# Fitting a nanobody to NADH-quinone oxidoreductase subunit E

The surface this nanobody covers combines a greasy patch of helix and loop, a cluster of aromatic side chains, and a loop with exposed backbone. It belongs to NADH-quinone oxidoreductase subunit E from a Gammaproteobacteria bacterium.

Target: MPNSEVIRDLVAACVGQVGAPVTALRKIVDTHGHIEDEHVRIVADVFNLSLADVRGIVSFYTDFRTSPRGRKHIRICQAEACQSVGSRALTKEMTAALGIELGETSDDHAVSLESVYCLGLCASGPCAMVNERTLVHATREELLTCAEPK

Starting nanobody: QVQLVESGGGSVQAGGSLRLSCVASGDTFGVNLMGWFRQAPGKEREGVAALSIYLGRTYYADSVKGRFTVSLDNAKNTVYLQMNSLKPEDTALYYCAAAERHRSLIIPPSTYLYWGQGTQVTVSA

Predicted complex (target, then binder):
Amino acid sequence: MPNSEVIRDLVAACVGQVGAPVTALRKIVDTHGHIEDEHVRIVADVFNLSLADVRGIVSFYTDFRTSPRGRKHIRICQAEACQSVGSRALTKEMTAALGIELGETSDDHAVSLESVYCLGLCASGPCAMVNERTLVHATREELLTCAEPK
Amino acid sequence: QVQLVESGGGSVQAGGSLRLSCVASGDTFGVNLMGWFRQAPGKEREGVAALSIYLGRTYYADSVKGRFTVSLDNAKNTVYLQMNSLKPEDTALYYCAAAERHRSLIIPPSTYLYWGQGTQVTVSA
């Protein structure tokens, strides 16, 4: 687990960049897996933002989770185009099958379910992801059976 | 206030390559989506490519997939559009655009807040 100094250096390197707070939060997620309160404090301090400002960014962008993902992380596209071709129904099927809602992780940490927005593939919707693998014409069965990484 | 300045346009023969640049300056703090658009004479402006800082992902219109690549150089605050295997139908005025606080990779052009002046690309047969 990287210490606060490593995270602070990572965040400080983003000063002056396009979209700096979002860029920094993305790097924290890529390195650490999720956003902790200490990370929020570091981002707020480096960019001279309030804690509320940073928490607002974290809550708006669904990939910036505040708890670890499940070992199998399922994201279902919530964009209007995907909902019109079955994403709404797919979401309901998955919440029923997994016993969790969008934004939640199962108690055993085996699976998590999350929103994602237009991936550029909505013509081939419903679109979804299992971990980093993108799926088109996604079905309940496909999402449940897709192999999880070790 | 974000300013976007495109450069790198010009004339090339079919099969050629160009790299467009878009330098972003000003208050770019809140920008999280950069896009390239083009407009040919008599046609509507269309999206060509987009890059989401939030998603860490790119999008390409079907007409340019495999030929065009969008990238961001954080050190220079510059978005590039590398255009290879150019065709006469790629002839257009190319615009860089930026948006804030969007979770989607594809959004309507009207939602982009900042636009450059455009750079002309002309591809001769």

All structures are computed, and each replacement's effect is inferred from the modelled interface, not measured. Numbering is sequential along each chain, without an antibody numbering scheme. Each candidate modifies the running best, initially the starting nanobody, in its binding loops, CDR1 to CDR3.

## 1. CDR1 position 29, CDR2 position 57

Q: Does Phe29→Tyr with Arg57→Tyr gain or lose affinity?

A: It is predicted to lose heavily, with no reliable pose. In the running best, Phe29 nestles against target Ala20, Pro21, Phe47 and Leu49, while Arg57 hydrogen-bonds to target Thr134. A hydroxyl may suit that greasy patch poorly, but either replacement could be responsible.

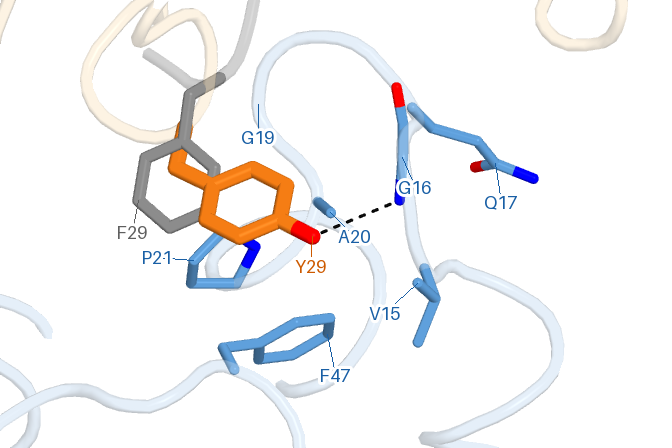
Phe29→Tyr near target Ala20, Pro21 and Phe47, with the old side chain gray, the new one orange and target residues blue. Each close-up shows one of several predicted models, with close polar atoms joined by dashes; the text counts only contacts that most of the models share.

## 2. CDR2 position 53, CDR3 position 103

Q: Would Ile53→Pro with Arg103→Lys hurt the binder's grip?

A: Yes, predicted binding weakens sharply, and the placement becomes uncertain. Ile53 normally touches target Val18 and Thr23, and Arg103 lies against target Phe60, Tyr61 and Tyr117. Proline may distort CDR2, while lysine keeps the charge but lacks arginine's flat guanidinium group.

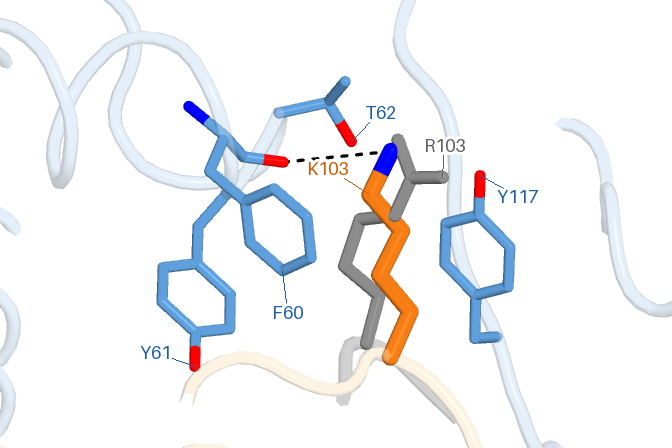
Arg103→Lys beside target Phe60, Tyr61 and Tyr117.

## 3. CDR1 position 31, CDR2 position 54

Q: Is Val31→Ile with Tyr54→Phe an improvement?

A: No, it is a large predicted step backward, without a dependable pose. Val31 touches target Val18. Tyr54 packs against target Tyr61, Asp63 and Phe64 and hydrogen-bonds to target Thr62 and Asp63. Phenylalanine's lack of a polar group may matter, as may isoleucine's extra bulk.

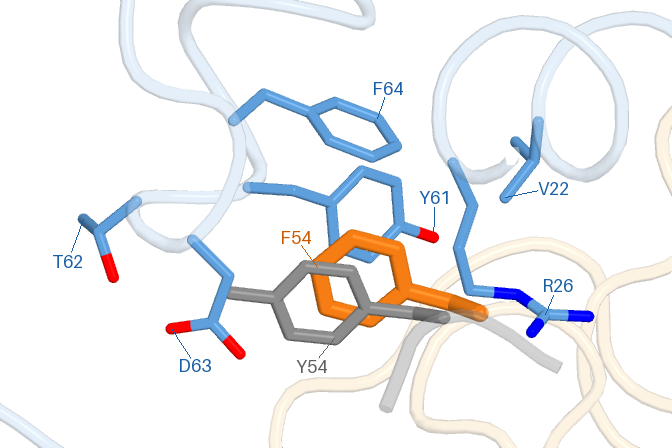
Tyr54→Phe among target Tyr61, Thr62, Asp63 and Phe64.

## 4. CDR3 positions 101 and 103

Q: What happens to binding with Arg101→Val and Arg103→Glu?

A: Predicted binding drops steeply, and no convincing pose emerges. Both arginines rest on target Phe60 in the running best. Short valine and negative glutamate are plausibly poor substitutes for long, positive side chains beside an aromatic ring.

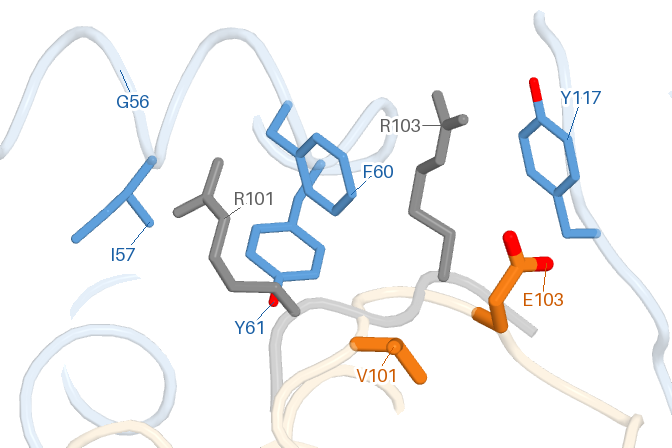
Arg101→Val and Arg103→Glu near target Phe60, Tyr61 and Tyr117, overlaid on the earlier design's pose.

## 5. CDR1 position 29, CDR3 position 101

Q: Is Phe29→Tyr with Arg101→Tyr likely to hurt the interaction?

A: Yes, it is predicted to hurt. Tyr29 gains a hydrogen bond to target Gly16's backbone but loses target Leu49. Tyr101 keeps target Phe60 and adds target Ile57. Elsewhere, some contacts form, while Arg57's bond to target Thr134 is among those lost. The gains apparently fail to offset the losses.

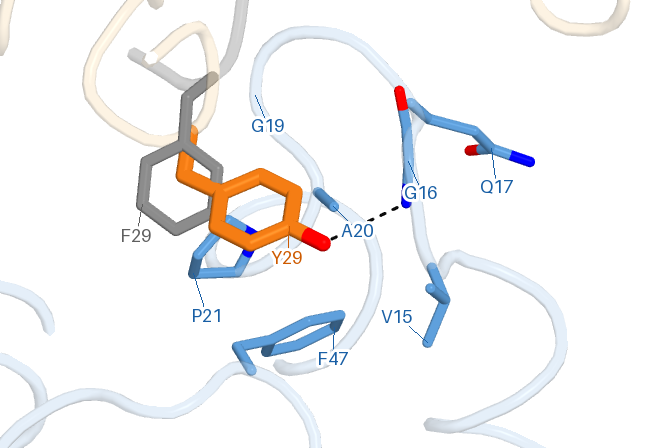
Phe29→Tyr beside target Gly16, Ala20, Pro21 and Phe47.

## 6. CDR1 position 31, CDR2 position 54

Q: Does Val31→Gly with Tyr54→Phe raise or lower affinity?

A: It lowers predicted affinity greatly, leaving the pose unresolved. Glycine removes the side chain that meets target Val18. Phe54 has now fared badly beside both a larger and a smaller residue 31, which casts suspicion on the missing hydroxyl without isolating it.

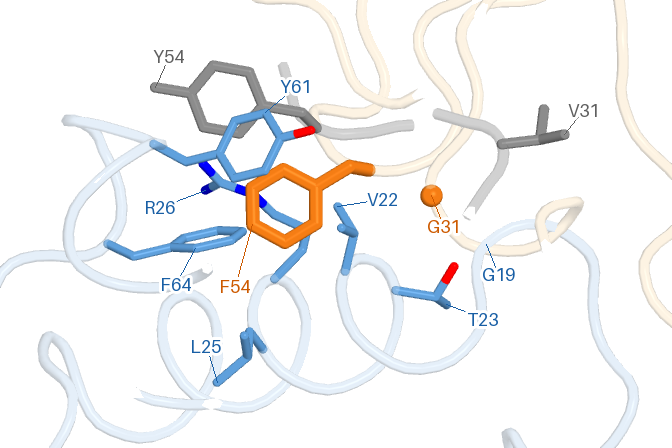
Val31→Gly and Tyr54→Phe near target Gly19, Arg26, Tyr61 and Phe64, overlaid on the earlier design's pose.

## 7. CDR2 position 59, CDR3 position 103

Q: Would Tyr59→Leu with Arg103→Glu loosen the binder's hold?

A: Yes, severely in the prediction, which finds no trustworthy placement. Leucine removes the ring resting on target Gly120. Glutamate again puts negative charge where arginine meets the target's aromatics, a likely mismatch with their electron-rich faces.

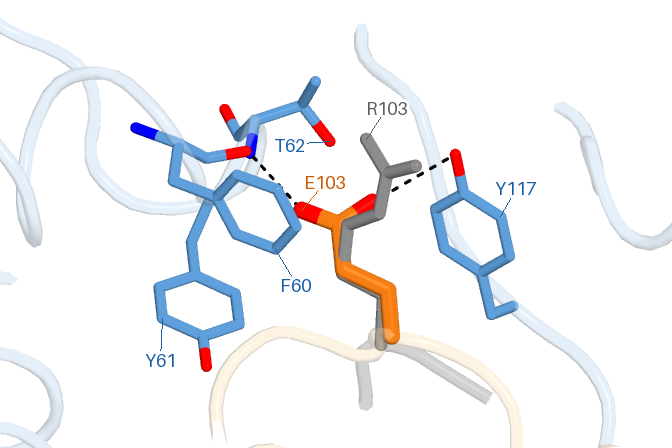
Arg103→Glu beside target Phe60, Tyr61 and Tyr117.

## 8. CDR3 positions 105 and 106

Q: Does Leu105→Ile with Ile106→Val improve on the running best?

A: Yes, it is a predicted improvement, and both replacements carry forward. Ile105 preserves the backbone hydrogen bond with target Cys118 and the packing on target Leu119. Val106 keeps target Gly120 but releases Cys118, which binder Ser104 now touches and hydrogen-bonds. The reshaped hydrophobic pair may let CDR3 settle more snugly.

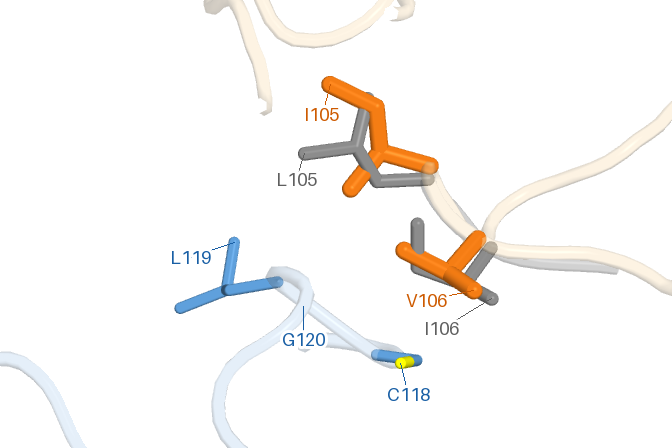
Leu105→Ile and Ile106→Val along target Cys118, Leu119 and Gly120.

## 9. CDR1 position 28, CDR3 position 101

Q: What becomes of binding with Thr28→Trp and Arg101→Val?

A: Modelled binding falls drastically, with no credible pose. Thr28 touches target Val18 and shares a backbone hydrogen bond with target Gly19, a close approach that tryptophan could crowd. Valine may also be too short to reach target Phe60.

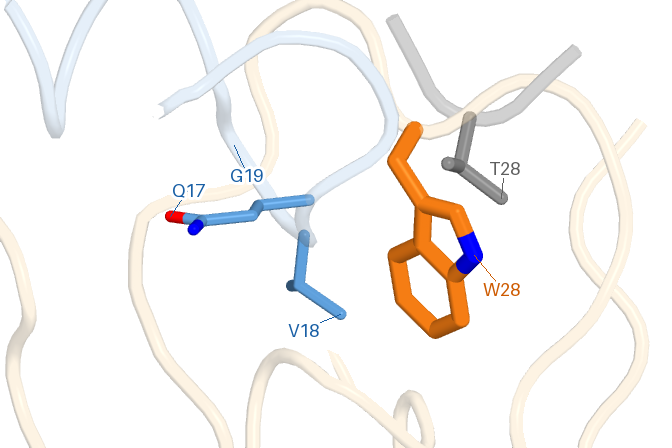
Thr28→Trp beside target Gln17, Val18 and Gly19.

## 10. CDR2 positions 53 and 54

Q: Is Ile53→Leu with Tyr54→Asn likely to harm the interaction?

A: No, it is predicted to help, and this candidate becomes the running best. Leu53 keeps target Val18 but gives up target Val22 and Thr23. Asn54 retains packing on target Tyr61 and Phe64 and a backbone bond to target Arg26. It hydrogen-bonds to target Asp63 itself, whereas tyrosine bonded to that residue's backbone and to Thr62.

Elsewhere, Asn32 reaches target Val22, Leu55 meets Asp63, and Arg101's backbone bonds to Tyr61. Val31 loses its backbone bond to target Gly19, and Arg103 leaves Tyr61. A smaller, still polar residue 54 may let its neighbours approach, though the credit belongs to the pair.

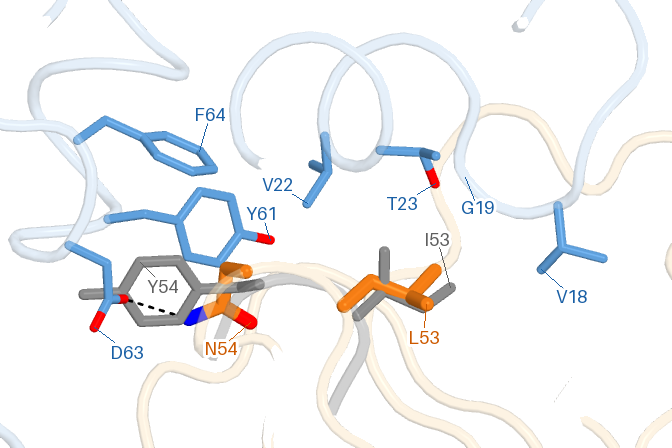
Ile53→Leu and Tyr54→Asn near target Val18, Tyr61, Asp63 and Phe64.

## 11. CDR2 position 54, CDR3 position 103

Q: Does Asn54→Tyr with Arg103→Lys gain or lose affinity?

A: It loses predicted affinity. Tyr54 trades asparagine's hydrogen bond to target Asp63 for bonds to the backbone of target Thr62 and Asp63. Lys103 still touches target Phe60 and Tyr117 but lacks arginine's bond to Phe60's backbone. Either change could explain the decline.

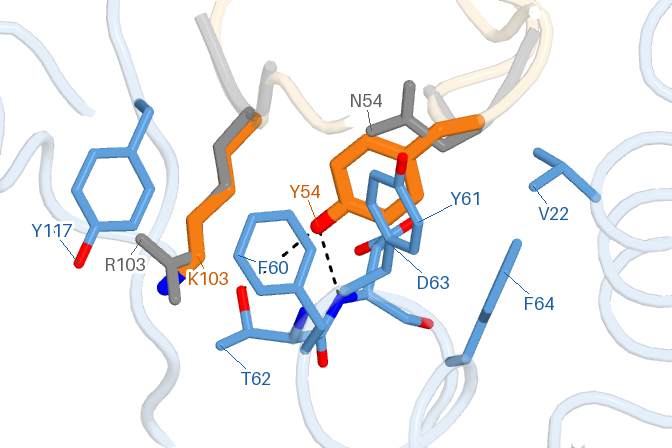
Asn54→Tyr and Arg103→Lys near target Phe60, Asp63 and Tyr117.

## 12. CDR3 positions 103 and 106

Q: Would Arg103→Phe with Val106→Ala hurt the binder's grip?

A: Yes, predicted binding weakens greatly. Phe103 packs against target Phe60 and Tyr117, but the hydrogen bond to Phe60's backbone disappears. Ala106 only grazes target Gly120. Aromatic packing seems unable to compensate for the lost charge, bond and bulk.

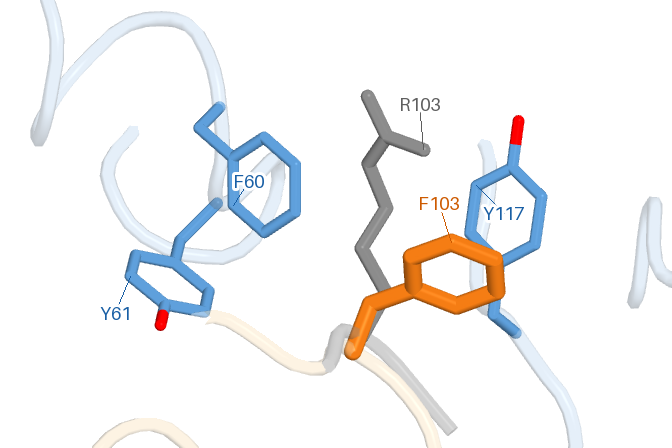
Arg103→Phe beside target Phe60, Tyr61 and Tyr117.

## 13. CDR2 position 52, CDR3 position 106

Q: Is Ser52→Glu with Val106→Asn an improvement?

A: No, it is a major predicted setback, with no settled pose. Ser52 makes no consistent target contact, so contacts cannot explain any effect of glutamate. Asparagine puts a polar amide where valine meets target Gly120, possibly spoiling that packing.

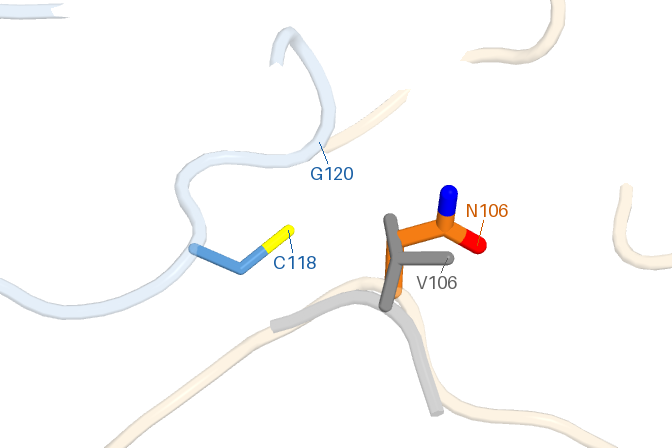
Val106→Asn near target Cys118 and Gly120, overlaid on the earlier design's pose.

## 14. CDR1 position 29, CDR2 position 55

Q: What happens to binding with Phe29→Ile and Leu55→Ile?

A: Computed binding decreases sharply, and the pose is uncertain. Isoleucine may be too small to span the target patch from Ala20 to Leu49 that Phe29 covers. At position 55, its branching near the backbone could disturb the contact with target Asp63.

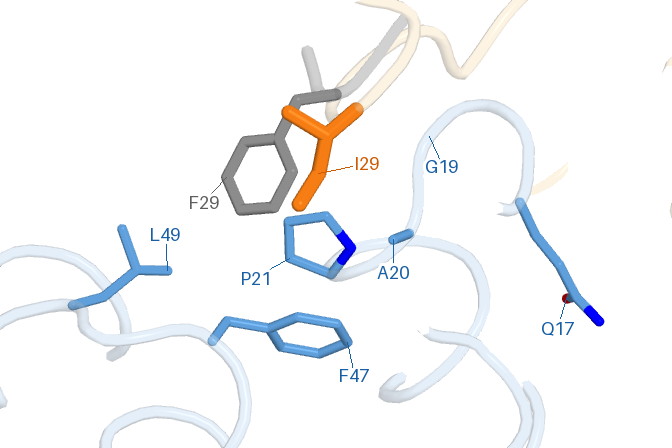
Phe29→Ile near target Ala20, Pro21, Phe47 and Leu49, overlaid on the earlier design's pose.

## 15. CDR2 position 57, CDR3 position 103

Q: Is Arg57→Leu with Arg103→Ile likely to hurt the interaction?

A: Yes, it is expected to hurt badly, and no reliable placement appears. In the running best, Arg57 touches target Met129 and bonds to target Thr134, while Arg103 bonds to target Phe60's backbone. Neither new side chain can hydrogen-bond, which may explain the loss.

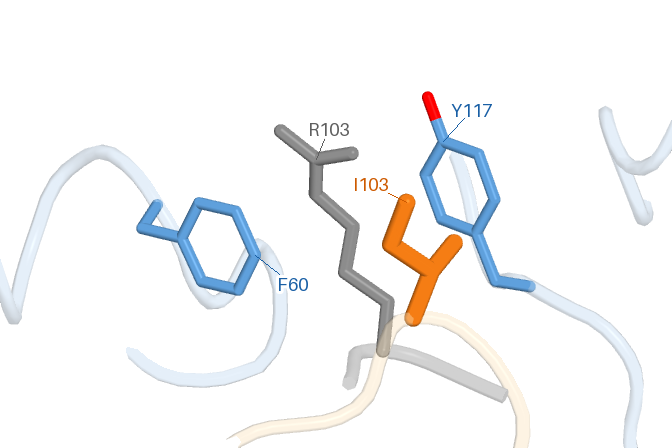
Arg103→Ile near target Phe60 and Tyr117, overlaid on the earlier design's pose.

## 16. CDR2 positions 53 and 54

Q: Does Leu53→Thr with Asn54→Tyr raise or lower affinity?

A: It lowers predicted affinity steeply, without a dependable pose. Threonine offers less greasy surface to target Val18, and tyrosine displaces the amide that bonds to target Asp63. Because Tyr54 holds a pose alongside Leu53 in candidate 11, threonine is the likelier cause of the uncertain placement.

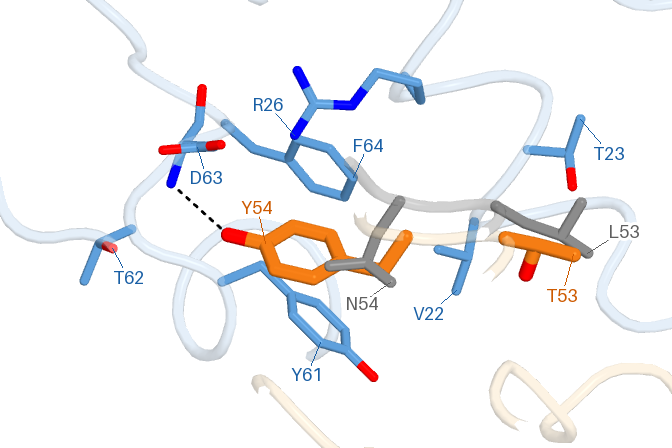
Leu53→Thr and Asn54→Tyr near target Val22, Thr23, Tyr61 and Asp63.

## What this target wants

The best design is candidate 10, carrying Ile53→Leu, Tyr54→Asn, Leu105→Ile and Ile106→Val. Its predicted binding is far better than the starting nanobody's, with moderate confidence in the modelled interface.

Final nanobody: QVQLVESGGGSVQAGGSLRLSCVASGDTFGVNLMGWFRQAPGKEREGVAALSLNLGRTYYADSVKGRFTVSLDNAKNTVYLQMNSLKPEDTALYYCAAAERHRSIVIPPSTYLYWGQGTQVTVSA

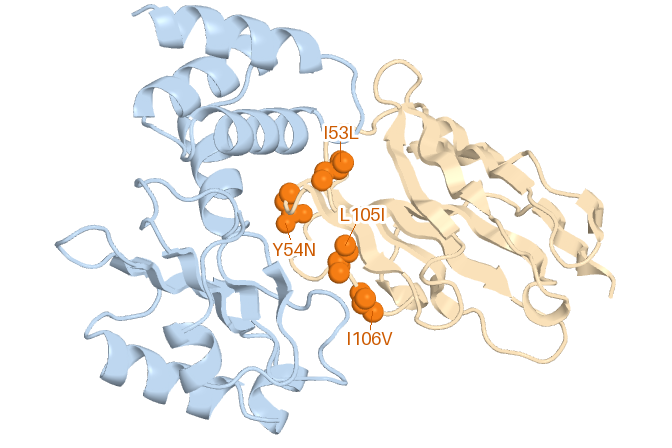
The whole final complex, with the target pale blue, the binder pale orange and side chains that differ from the start as orange spheres.

Every candidate changes two residues, so preferences at single positions remain inferences. In CDR1, the predictions favor Phe29 on the target's Ala20, Pro21, Phe47 and Leu49 patch, with compact Thr28 and Val31 against target Val18. In CDR2, they favor hydrophobic Leu53 on Val18, small polar Asn54 bonding to target Asp63, and long Arg57 reaching target Thr134.

In CDR3, they favor arginines at 101 and 103 against target Phe60, with Arg103 also bonding to its backbone. Medium-sized hydrophobic Ile105 and Val106 suit the target loop from Cys118 to Gly120.

The predictions argue against replacing Phe29 or these three arginines, adding bulk at 28, placing proline or threonine at 53 or phenylalanine at 54, and making 106 tiny or polar.